Scientist: The binder covers a largely helical surface, rich in acidic side chains, on the lysozyme inhibitor LprI-like N-terminal domain-containing protein.

The target sequence is: MKSWLLVLALASLGAHAAEDGPTPCDNVDDSKASLACSAYNKKTAESELKDAYKDLLDRAKSNFSGEPAKQAKMKDLITAAQAQWEKTRDSDCTIETFEAKPGTPEFTTAQDDCIAQKSDERSEYLQTLANPGDEGDVPEQ

The starting design, a 68-residue minibinder, is: QDKKKLARFERKLQIFASRLALYEELKKDGKKGDKKEAEVVFSPKDMEEFKEFLKDYKEFLKELKEKQ

The predicted pose of the binder on its target:
């Protein structure tokens, strides 16, 4: 791998920019460290998704202030979509890790990484929803 | 919002780093044609995705500097 030094430098940079203090991802140089880093990434990605989901519900409520029927409908739609997405995420991550052997560090790391990546993608998508003016009637311009 | 986007970039970088560490360990232990096991962890396609990711990450960091 020609990128070994780049990987080490970027992992150190990540610890400074995203989180104050040490994390399990600071020195990823063996499978034990990879396992710990992947578990941390799953945990933090799921925590951010929980926040993005709560923020979306809050925005939907605020957008329809004084319109309780629309608030209830939006809450039902968002809640149902999230529940269905969670099932899809779990199924997709099972598919993506199919060739890894259960009970190995590579399987656990692959599962945790898959969940972390899909959770971040979902967070990013949820943050585009129900924003005043961002997703207006005209897509851009 | 920039802080949250930065955190997501950094997590993806850490995921690539974690996979590369596993890849290197599998290559060391399985040197007799266990290339397929290592490629399950980090494939040639993952390397291309990593290169594209690094371009996006560098551009994002440049944008952050321009806001300062």
């Amino acid at each position: 791998m020609k990128s070994w030094l780049l990987v080490l430098a970027l992992a150190s940079l990540g610890a400074h920019a995203a989180e104050d203090g040490p994390t399990p991802c600071d020195n990823v140089d063996d499978s034990k460290a990879s396992l710990a880093c992947s578990a941390y990434n799953k945990k933090t990605a799921e925590s951010e998704l929980k926040d993005a989901y709560k923020d979306l519900l809050d925005r939907a409520k605020s957008n329809f202030s004084g319109e309780p029927a629309k608030q209830a409908k939006m809450k039902d739609l968002i809640t149902a979509a999230q529940a269905q997405w969670e099932k899809t995420r779990d199924s997709d991550c099972t598919i993506e890790t199919f060739e890894a052997k259960p009970g190995t560090p590579e399987f656990t790391t692959a599962q945790d990484d898959c969940i972390a990546q899909k959770s971040d993608e979902r967070s990013e998508y949820l943050q585009t929803l129900a924003n005043p003016g961002d997703e207006g009637d005209v897509p851009e311009q | 919002q920039d802080k949250k986007k930065l955190a997501r970039f950094e997590r993806k970088l850490q995921i690539f780093a974690s996979r590369l560490a596993l890849y290197e360990e599998l290559k060391k232990d399985g040197k007799k044609g266990d290339k397929k096991e290592a490629e399950v962890v980090f494939s040639p396609k993952d390397m291309e995705e990593f290169k594209e990711f690094l371009k996006d990450y560098k551009e994002f960091l440049k944008e952050l500097k321009e806001k300062q």

How do they meet?

Colleague: Mostly through the binder's first helix, with a contribution from its second. All structures and binding effects here are computed estimates, with no experimental test behind them. Each step makes replacements in the template, meaning the best design so far, and is judged against it.

Scientist: The first step is A17M+E37R. Binder Ala17, in the first helix, grazes target Val28, while Glu37, in the second, has no lasting contact. What happens?

Colleague: Predicted affinity rises sharply, and this becomes the template. Met17 rests against target Ala11, Arg37 forms a salt bridge with target Glu106, and binder Leu22 gains target Pro105. Turning a negative charge positive near an acid plausibly helps, though either replacement could contribute.

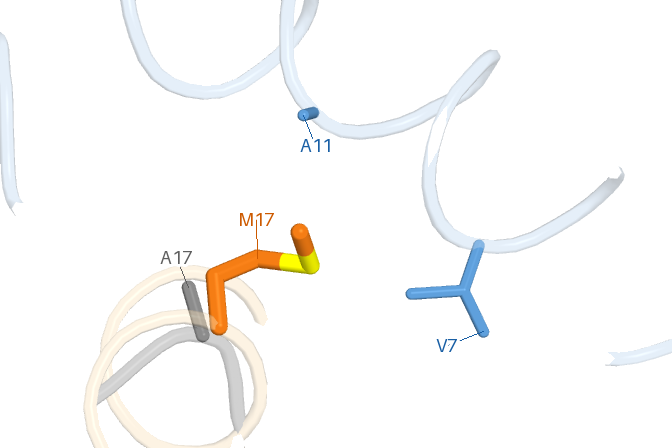
A17M is shown near target Val7 and Ala11, with the old side chain gray, the new one orange and target residues blue. The close-ups each come from a single predicted structure, whose polar contacts are dashed; some don't hold up in repeat predictions, and the text doesn't count them.

Scientist: What about R11H+R37H? Binder Arg37 pairs with target Glu106. Arg11, in the first helix, forms salt bridges with target Glu48 and Asp120 and hydrogen bonds with target Thr44 and the Asn41 backbone.

Colleague: The predicted effect is strongly negative, so the template stays. The variant cannot be placed reliably on the target. Histidine is shorter and mostly uncharged, so it probably cannot sustain either arginine's pairing.

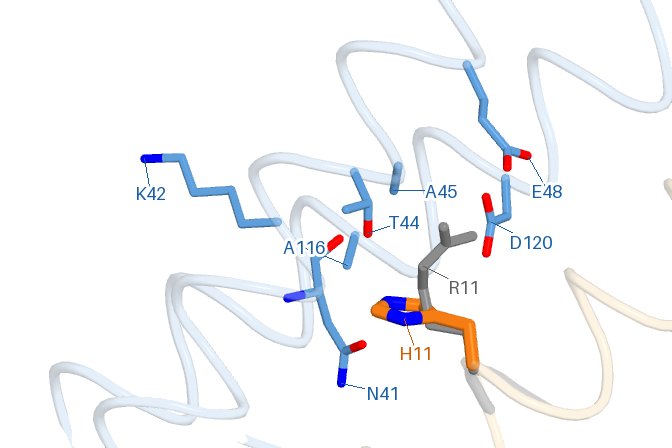
R11H is overlaid on the template's pose, near target Asn41, Thr44, Glu48 and Asp120.

Scientist: K4L+L22I alters the first helix. Binder Lys4 only brushes target Asp55 and Gln127, and Leu22 lies against target Ser31, Pro105 and Glu106.

Colleague: Predicted affinity holds about level, and neither is kept. Ile22 retains those neighbors and adds target Ser34 and Thr109, while Leu4 skims target Gln127. A similar hydrophobic side chain seems acceptable at position 22.

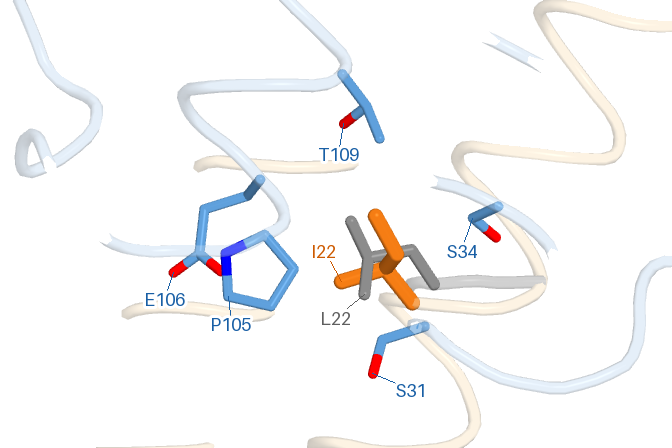
L22I appears among target Ser31, Ser34, Pro105, Glu106 and Thr109.

Scientist: And E10D+R11L? Binder Glu10 touches target Ala17 and hydrogen bonds to the target's Ala18 backbone, while Arg11 bridges target Glu48 and Asp120.

Colleague: Predicted affinity falls steeply, and the pair is dropped. Asp10 hardly reaches those alanines. Leu11 touches target Asn41 and Asp120 but cannot make arginine's polar bonds. That is the likelier cost, despite new salt bridges from binder Arg8 to target Asp120 and Glu124.

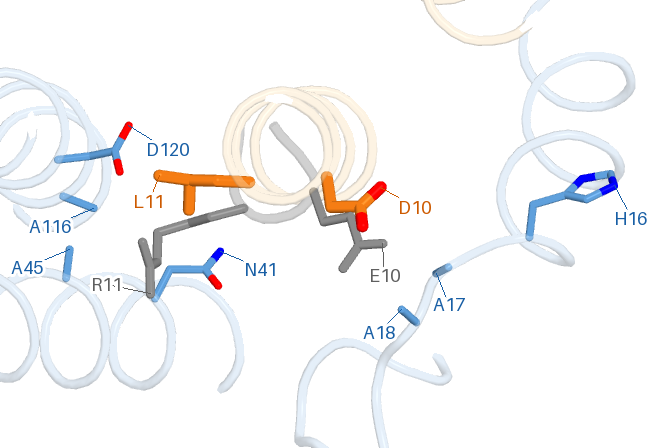
E10D+R11L is shown with target Ala17, Ala18, Asn41 and Asp120.

Scientist: E10V+I15H changes that same glutamate, plus first-helix Ile15, which sits against target Asp113 and Gln117.

Colleague: The predicted effect is roughly neutral, leaving the template unchanged. Val10 contacts target Ala18, and His15 hydrogen bonds to target Asp113. New polar bonds, including one from binder Gln14 to target Asn41, may offset some contacts that binder Arg11 loses.

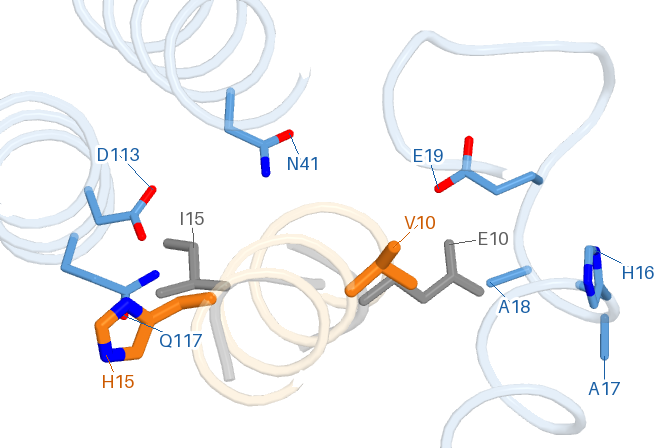
E10V+I15H appears beside target Ala17, Ala18, Asp113 and Gln117.

Scientist: How does E25K+L54K fare? Binder Glu25, in the first helix, touches target Asp30 and hydrogen bonds to target Ser31. Leu54, in the binder's third helix, has no regular target partner.

Colleague: Predicted affinity falls, so both are discarded. Lys25 merely brushes target Asp29, Lys54 finds no partner, and the binder shifts. Losing the serine bonds may outweigh any attraction to nearby acids, though removing the leucine could also disturb the binder's fold.

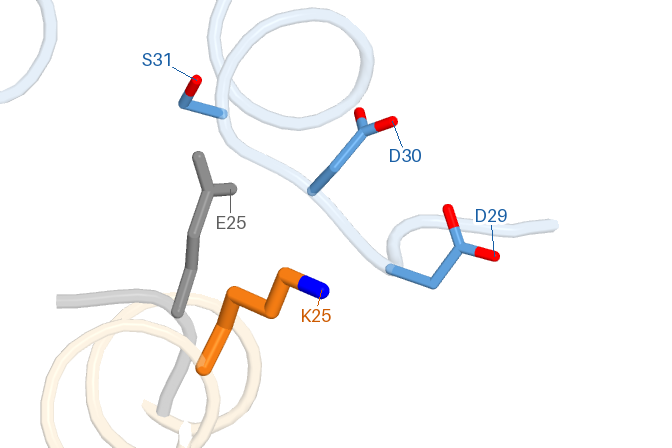
E25K is shown beside target Asp29, Asp30 and Ser31.

Scientist: Next is K4S+R11G, at the lysine near target Asp55 and the arginine between target Glu48 and Asp120.

Colleague: There is a large negative predicted effect, and the template stands. No dependable bound arrangement emerges. Glycine removes the side chain entirely and tends to destabilize helices, which probably matters more than losing the lysine's marginal contacts.

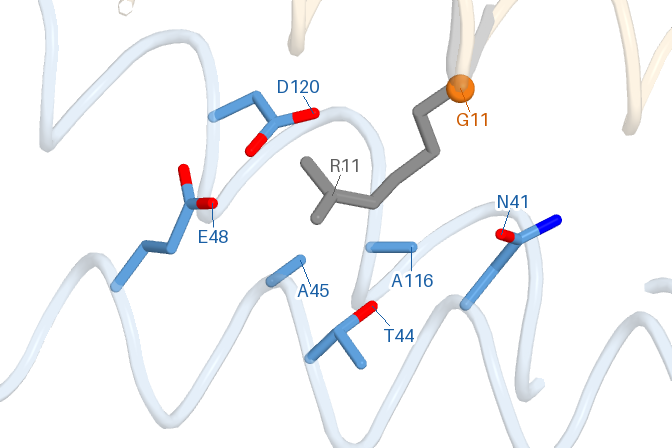
R11G is superimposed on the template's pose, near target Asn41, Glu48 and Asp120.

Scientist: What of E24K+V40K? Binder Glu24, in the first helix, grazes target Trp4, and Val40, in the second, rests on target Ala100.

Colleague: Little changes in predicted affinity, and neither is adopted. Lys24 has no persistent contact, and Lys40 only skims target Glu99. Extra positive charge apparently offers little without a well-placed partner.

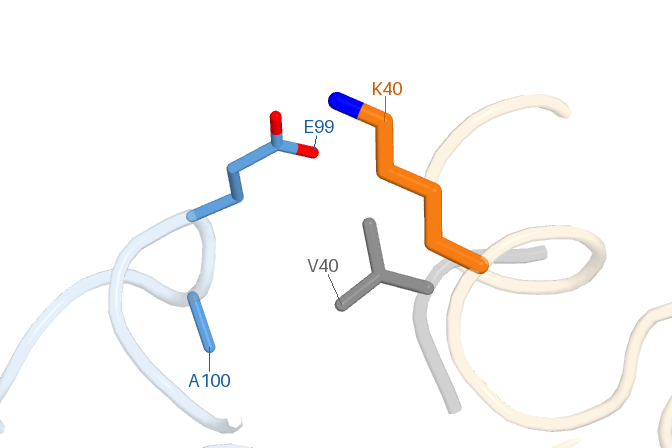
V40K appears next to target Glu99 and Ala100.

Scientist: Q14N+E24K repeats the replacement near target Trp4 and shortens first-helix Gln14, which touches target Cys25.

Colleague: The predicted effect is about neutral, so the template remains. Asn14 still reaches target Cys25, and Lys24 again lacks a partner. The shorter amide seems sufficient there.

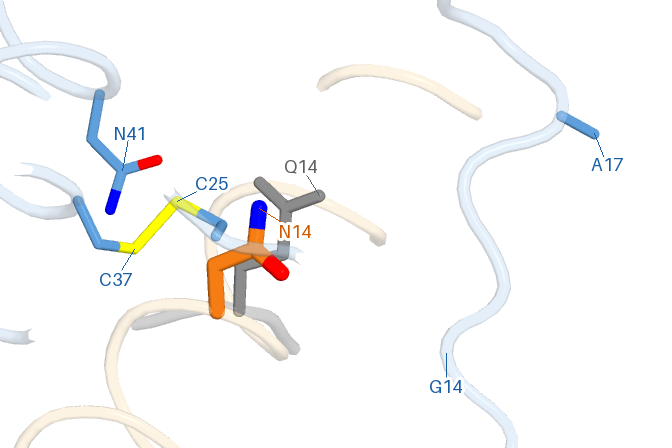
Q14N is shown with target Cys25, Cys37 and Asn41.

Scientist: And M17F+L20V? In the binder's first helix, Met17 contacts target Ala11 and Leu20 contacts target Trp4.

Colleague: Predicted affinity is much the same, and the pair is not retained. Phe17 just grazes target Ala9, while Val20 has no stable contact. The original packing at these positions may therefore contribute little.

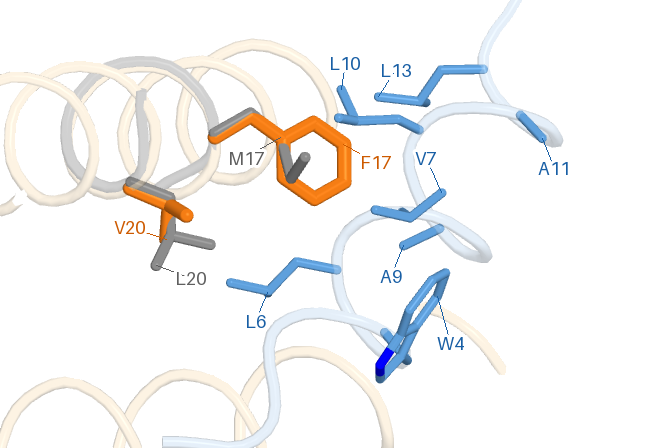
M17F+L20V appears near target Trp4, Ala9 and Ala11.

Scientist: E10R+I15Q revisits binder Glu10, by target Ala17 and Ala18, and binder Ile15, against target Asp113 and Gln117.

Colleague: This step has a negative predicted effect and is set aside. Arg10 hydrogen bonds to the backbone of target His16. Gln15 bonds to that of target Asp113 but leaves target Gln117. Histidine also gave up that contact in a neutral step, so the contacts don't clearly explain the difference.

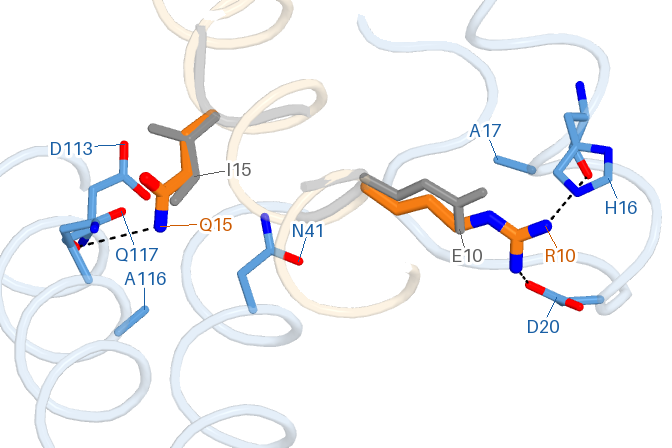
E10R+I15Q is shown with target His16, Ala17, Asp113 and Gln117.

Scientist: What follows from L20Y+R37E? Binder Leu20 touches target Trp4, and Arg37 has its salt bridge to target Glu106.

Colleague: Predicted affinity falls, and the template is unchanged. Tyr20 lies against target Lys2 and Leu6, while Glu37 puts a negative charge close to target Glu106. Repulsion in place of attraction is a likely cause, although the tyrosine's share is unknown.

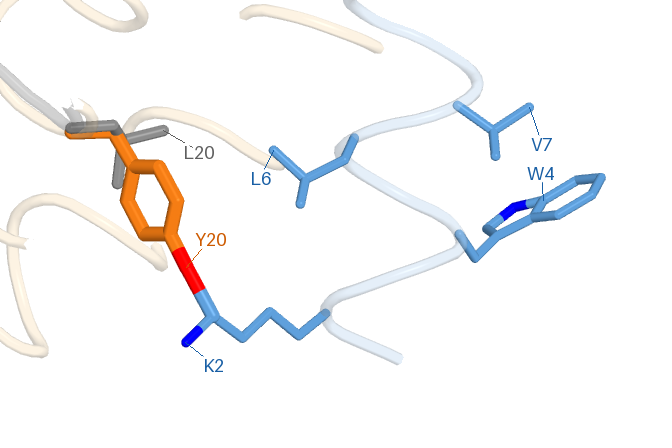
L20Y appears beside target Lys2, Trp4 and Leu6.

Scientist: S18T+E24K pairs the replacement near target Trp4 with one at first-helix Ser18, which hydrogen bonds to target Ser34 through both backbone and side chain.

Colleague: Predicted affinity scarcely moves, and neither carries forward. Thr18 keeps the backbone bond and nestles against target Val28, Ser34 and Cys37, while Lys24 brushes the tryptophan. Added packing may balance the lost side-chain bond.

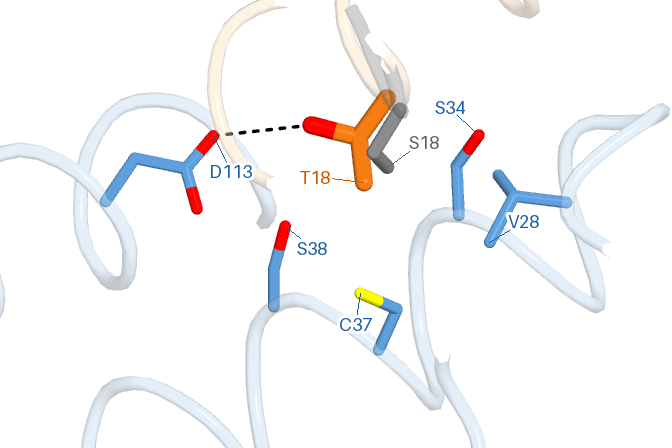
S18T is shown among target Val28, Ser34 and Cys37.

Scientist: How about K4M+A21R? Binder Lys4 skims target Asp55 and Gln127, and Ala21, farther along the same helix, sits against target Val28.

Colleague: The predicted effect is negative, so both are dropped. Met4 grazes target Gln127 and Arg21 still touches target Val28, but binder Ser18 loses its backbone bond to target Ser34, and binder Leu22 leaves target Pro105. The bulky arginine may stop this stretch from seating closely.

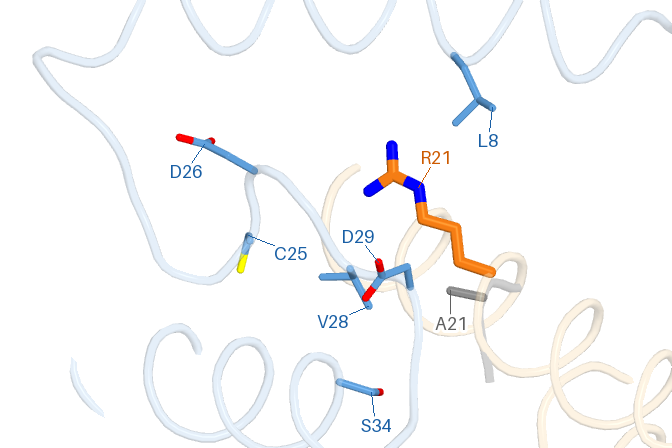
A21R appears near target Val28, Asp29 and Ser34.

Scientist: Then Q1N+E10Q. Binder Gln1, in the terminal loop, has no consistent contact, and Glu10 meets target Ala17 and Ala18.

Colleague: No clear change in predicted affinity results, and the template stays. Gln10 touches target Ala17 without the bond to target Ala18, and binder Leu13 gains target Leu10. That backbone bond looks dispensable.

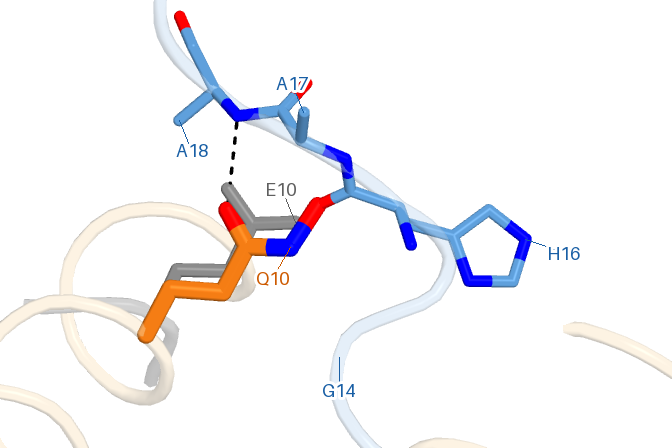
E10Q is shown beside target His16, Ala17 and Ala18.

Scientist: I15V+L20V trims binder Ile15, against target Asp113 and Gln117, and binder Leu20, against target Trp4. What is the result?

Colleague: Predicted affinity falls, and neither is kept. Both valines retain those partners, but binder Arg11 loses its bond to the backbone of target Asn41, and binder Glu25 leaves target Asp30. Since L20V appeared in a neutral step, reduced bulk at position 15 is the likelier cause, though it isn't isolated.

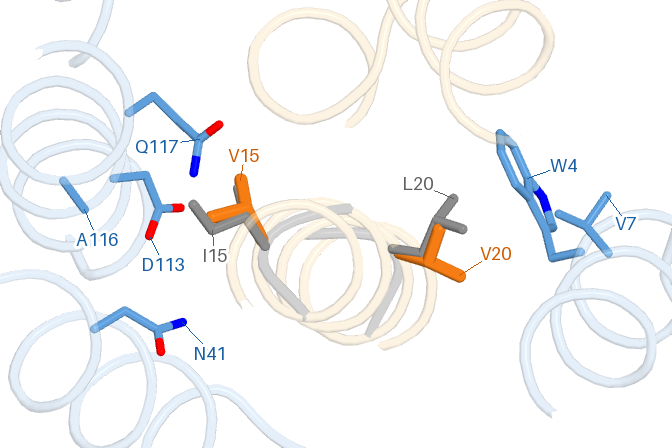
I15V+L20V appears with target Trp4, Asp113 and Gln117.

Scientist: What about R11I+A21I? Binder Arg11 pairs with target Glu48 and Asp120, and Ala21 touches target Val28.

Colleague: Predicted affinity falls a long way, so the template holds. The variant has no trustworthy position on the target. Isoleucine cannot pair with the acids and may also crowd the space that alanine occupies.

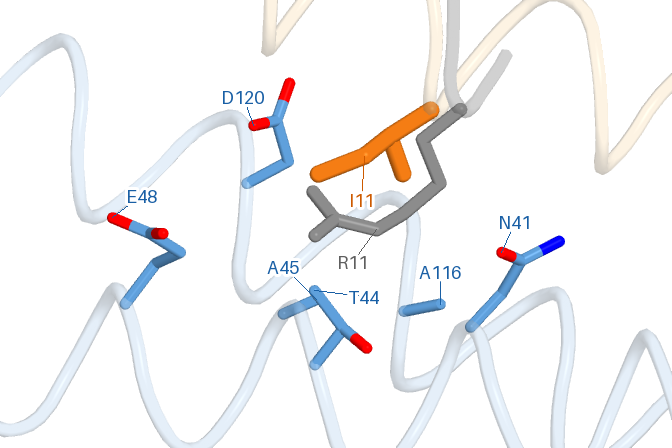
R11I is shown near target Asn41, Thr44, Glu48 and Asp120.

Scientist: K4R+R11F changes that same acid-bridging arginine, along with the lysine that brushes target Asp55 and Gln127.

Colleague: The predicted effect is negative, and the pair is rejected. Phe11 lies against target Asn41, Ala45, Ala116 and Asp120, while Arg4 grazes target Gln127. The binder shifts, and its Arg8 pairs with target Asp120 and Glu124. The ring's packing may partly compensate for the missing polar bonds.

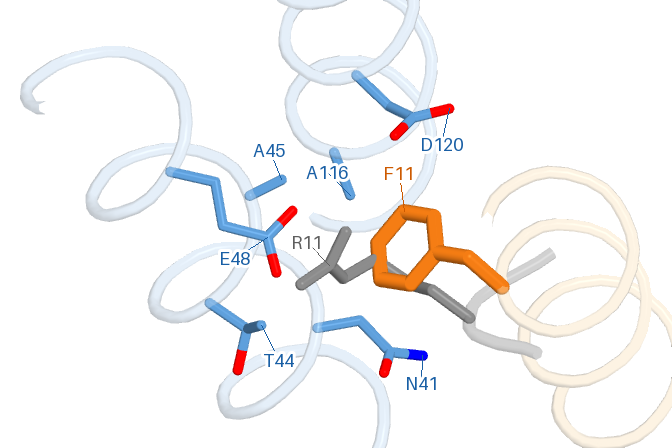
R11F appears among target Asn41, Ala45, Ala116 and Asp120.

Scientist: And Q1N+V40L? Binder Gln1 has no lasting partner, and Val40 rests on target Ala100.

Colleague: The predicted effect is positive, making this the new template. Leu40 lies against Glu99 in a target loop, and Asn1 just brushes target Gln141. Leucine's longer reach is the likelier explanation, since Q1N also appeared in a neutral step, but neither is tested alone.

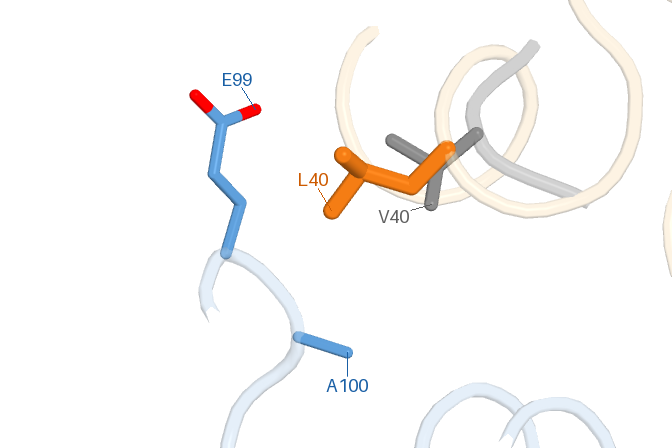
V40L is shown next to target Glu99 and Ala100.

Scientist: Which design is best overall?

Colleague: The one carrying Q1N+A17M+E37R+V40L. Its predicted affinity is far above the starting design's, and its interface is modeled with confidence.

Its sequence is: NDKKKLARFERKLQIFMSRLALYEELKKDGKKGDKKRAELVFSPKDMEEFKEFLKDYKEFLKELKEKQ

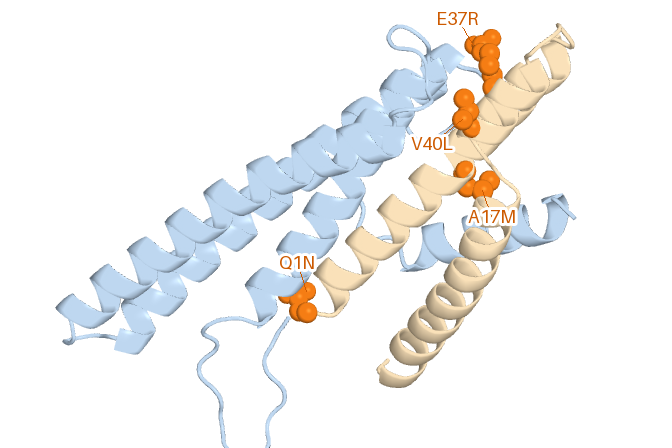
The whole final complex shows the target in pale blue and the binder in pale orange, with side chains that differ from the start as orange spheres.

Scientist: So what does this target want from a binder?

Colleague: The predictions favor arginines placed to meet particular acids. Binder Arg11 reaches target Glu48 and Asp120, and every step replacing it lowers predicted affinity, although each includes another replacement. Binder Arg37 suits target Glu106. Binder Arg19 pairs with target Asp113 and binder Arg8 bonds to target Gln127, but neither is varied.

Around these charges, the predictions favor a close fit: isoleucine or perhaps histidine at binder position 15, serine or threonine at 18, alanine at 21, leucine or isoleucine at 22, glutamate at 25 to bond with target Ser31, and probably leucine at 40. Binder positions 4, 10, 14, 17 and 24 tolerate at least some variation.

They argue against removing binder Arg11, placing an acid at 37, enlarging 21, shortening 15 to valine or reversing the charge at 25. Even on this acidic surface, positive charge is predicted to help only where it fits and reaches a partner.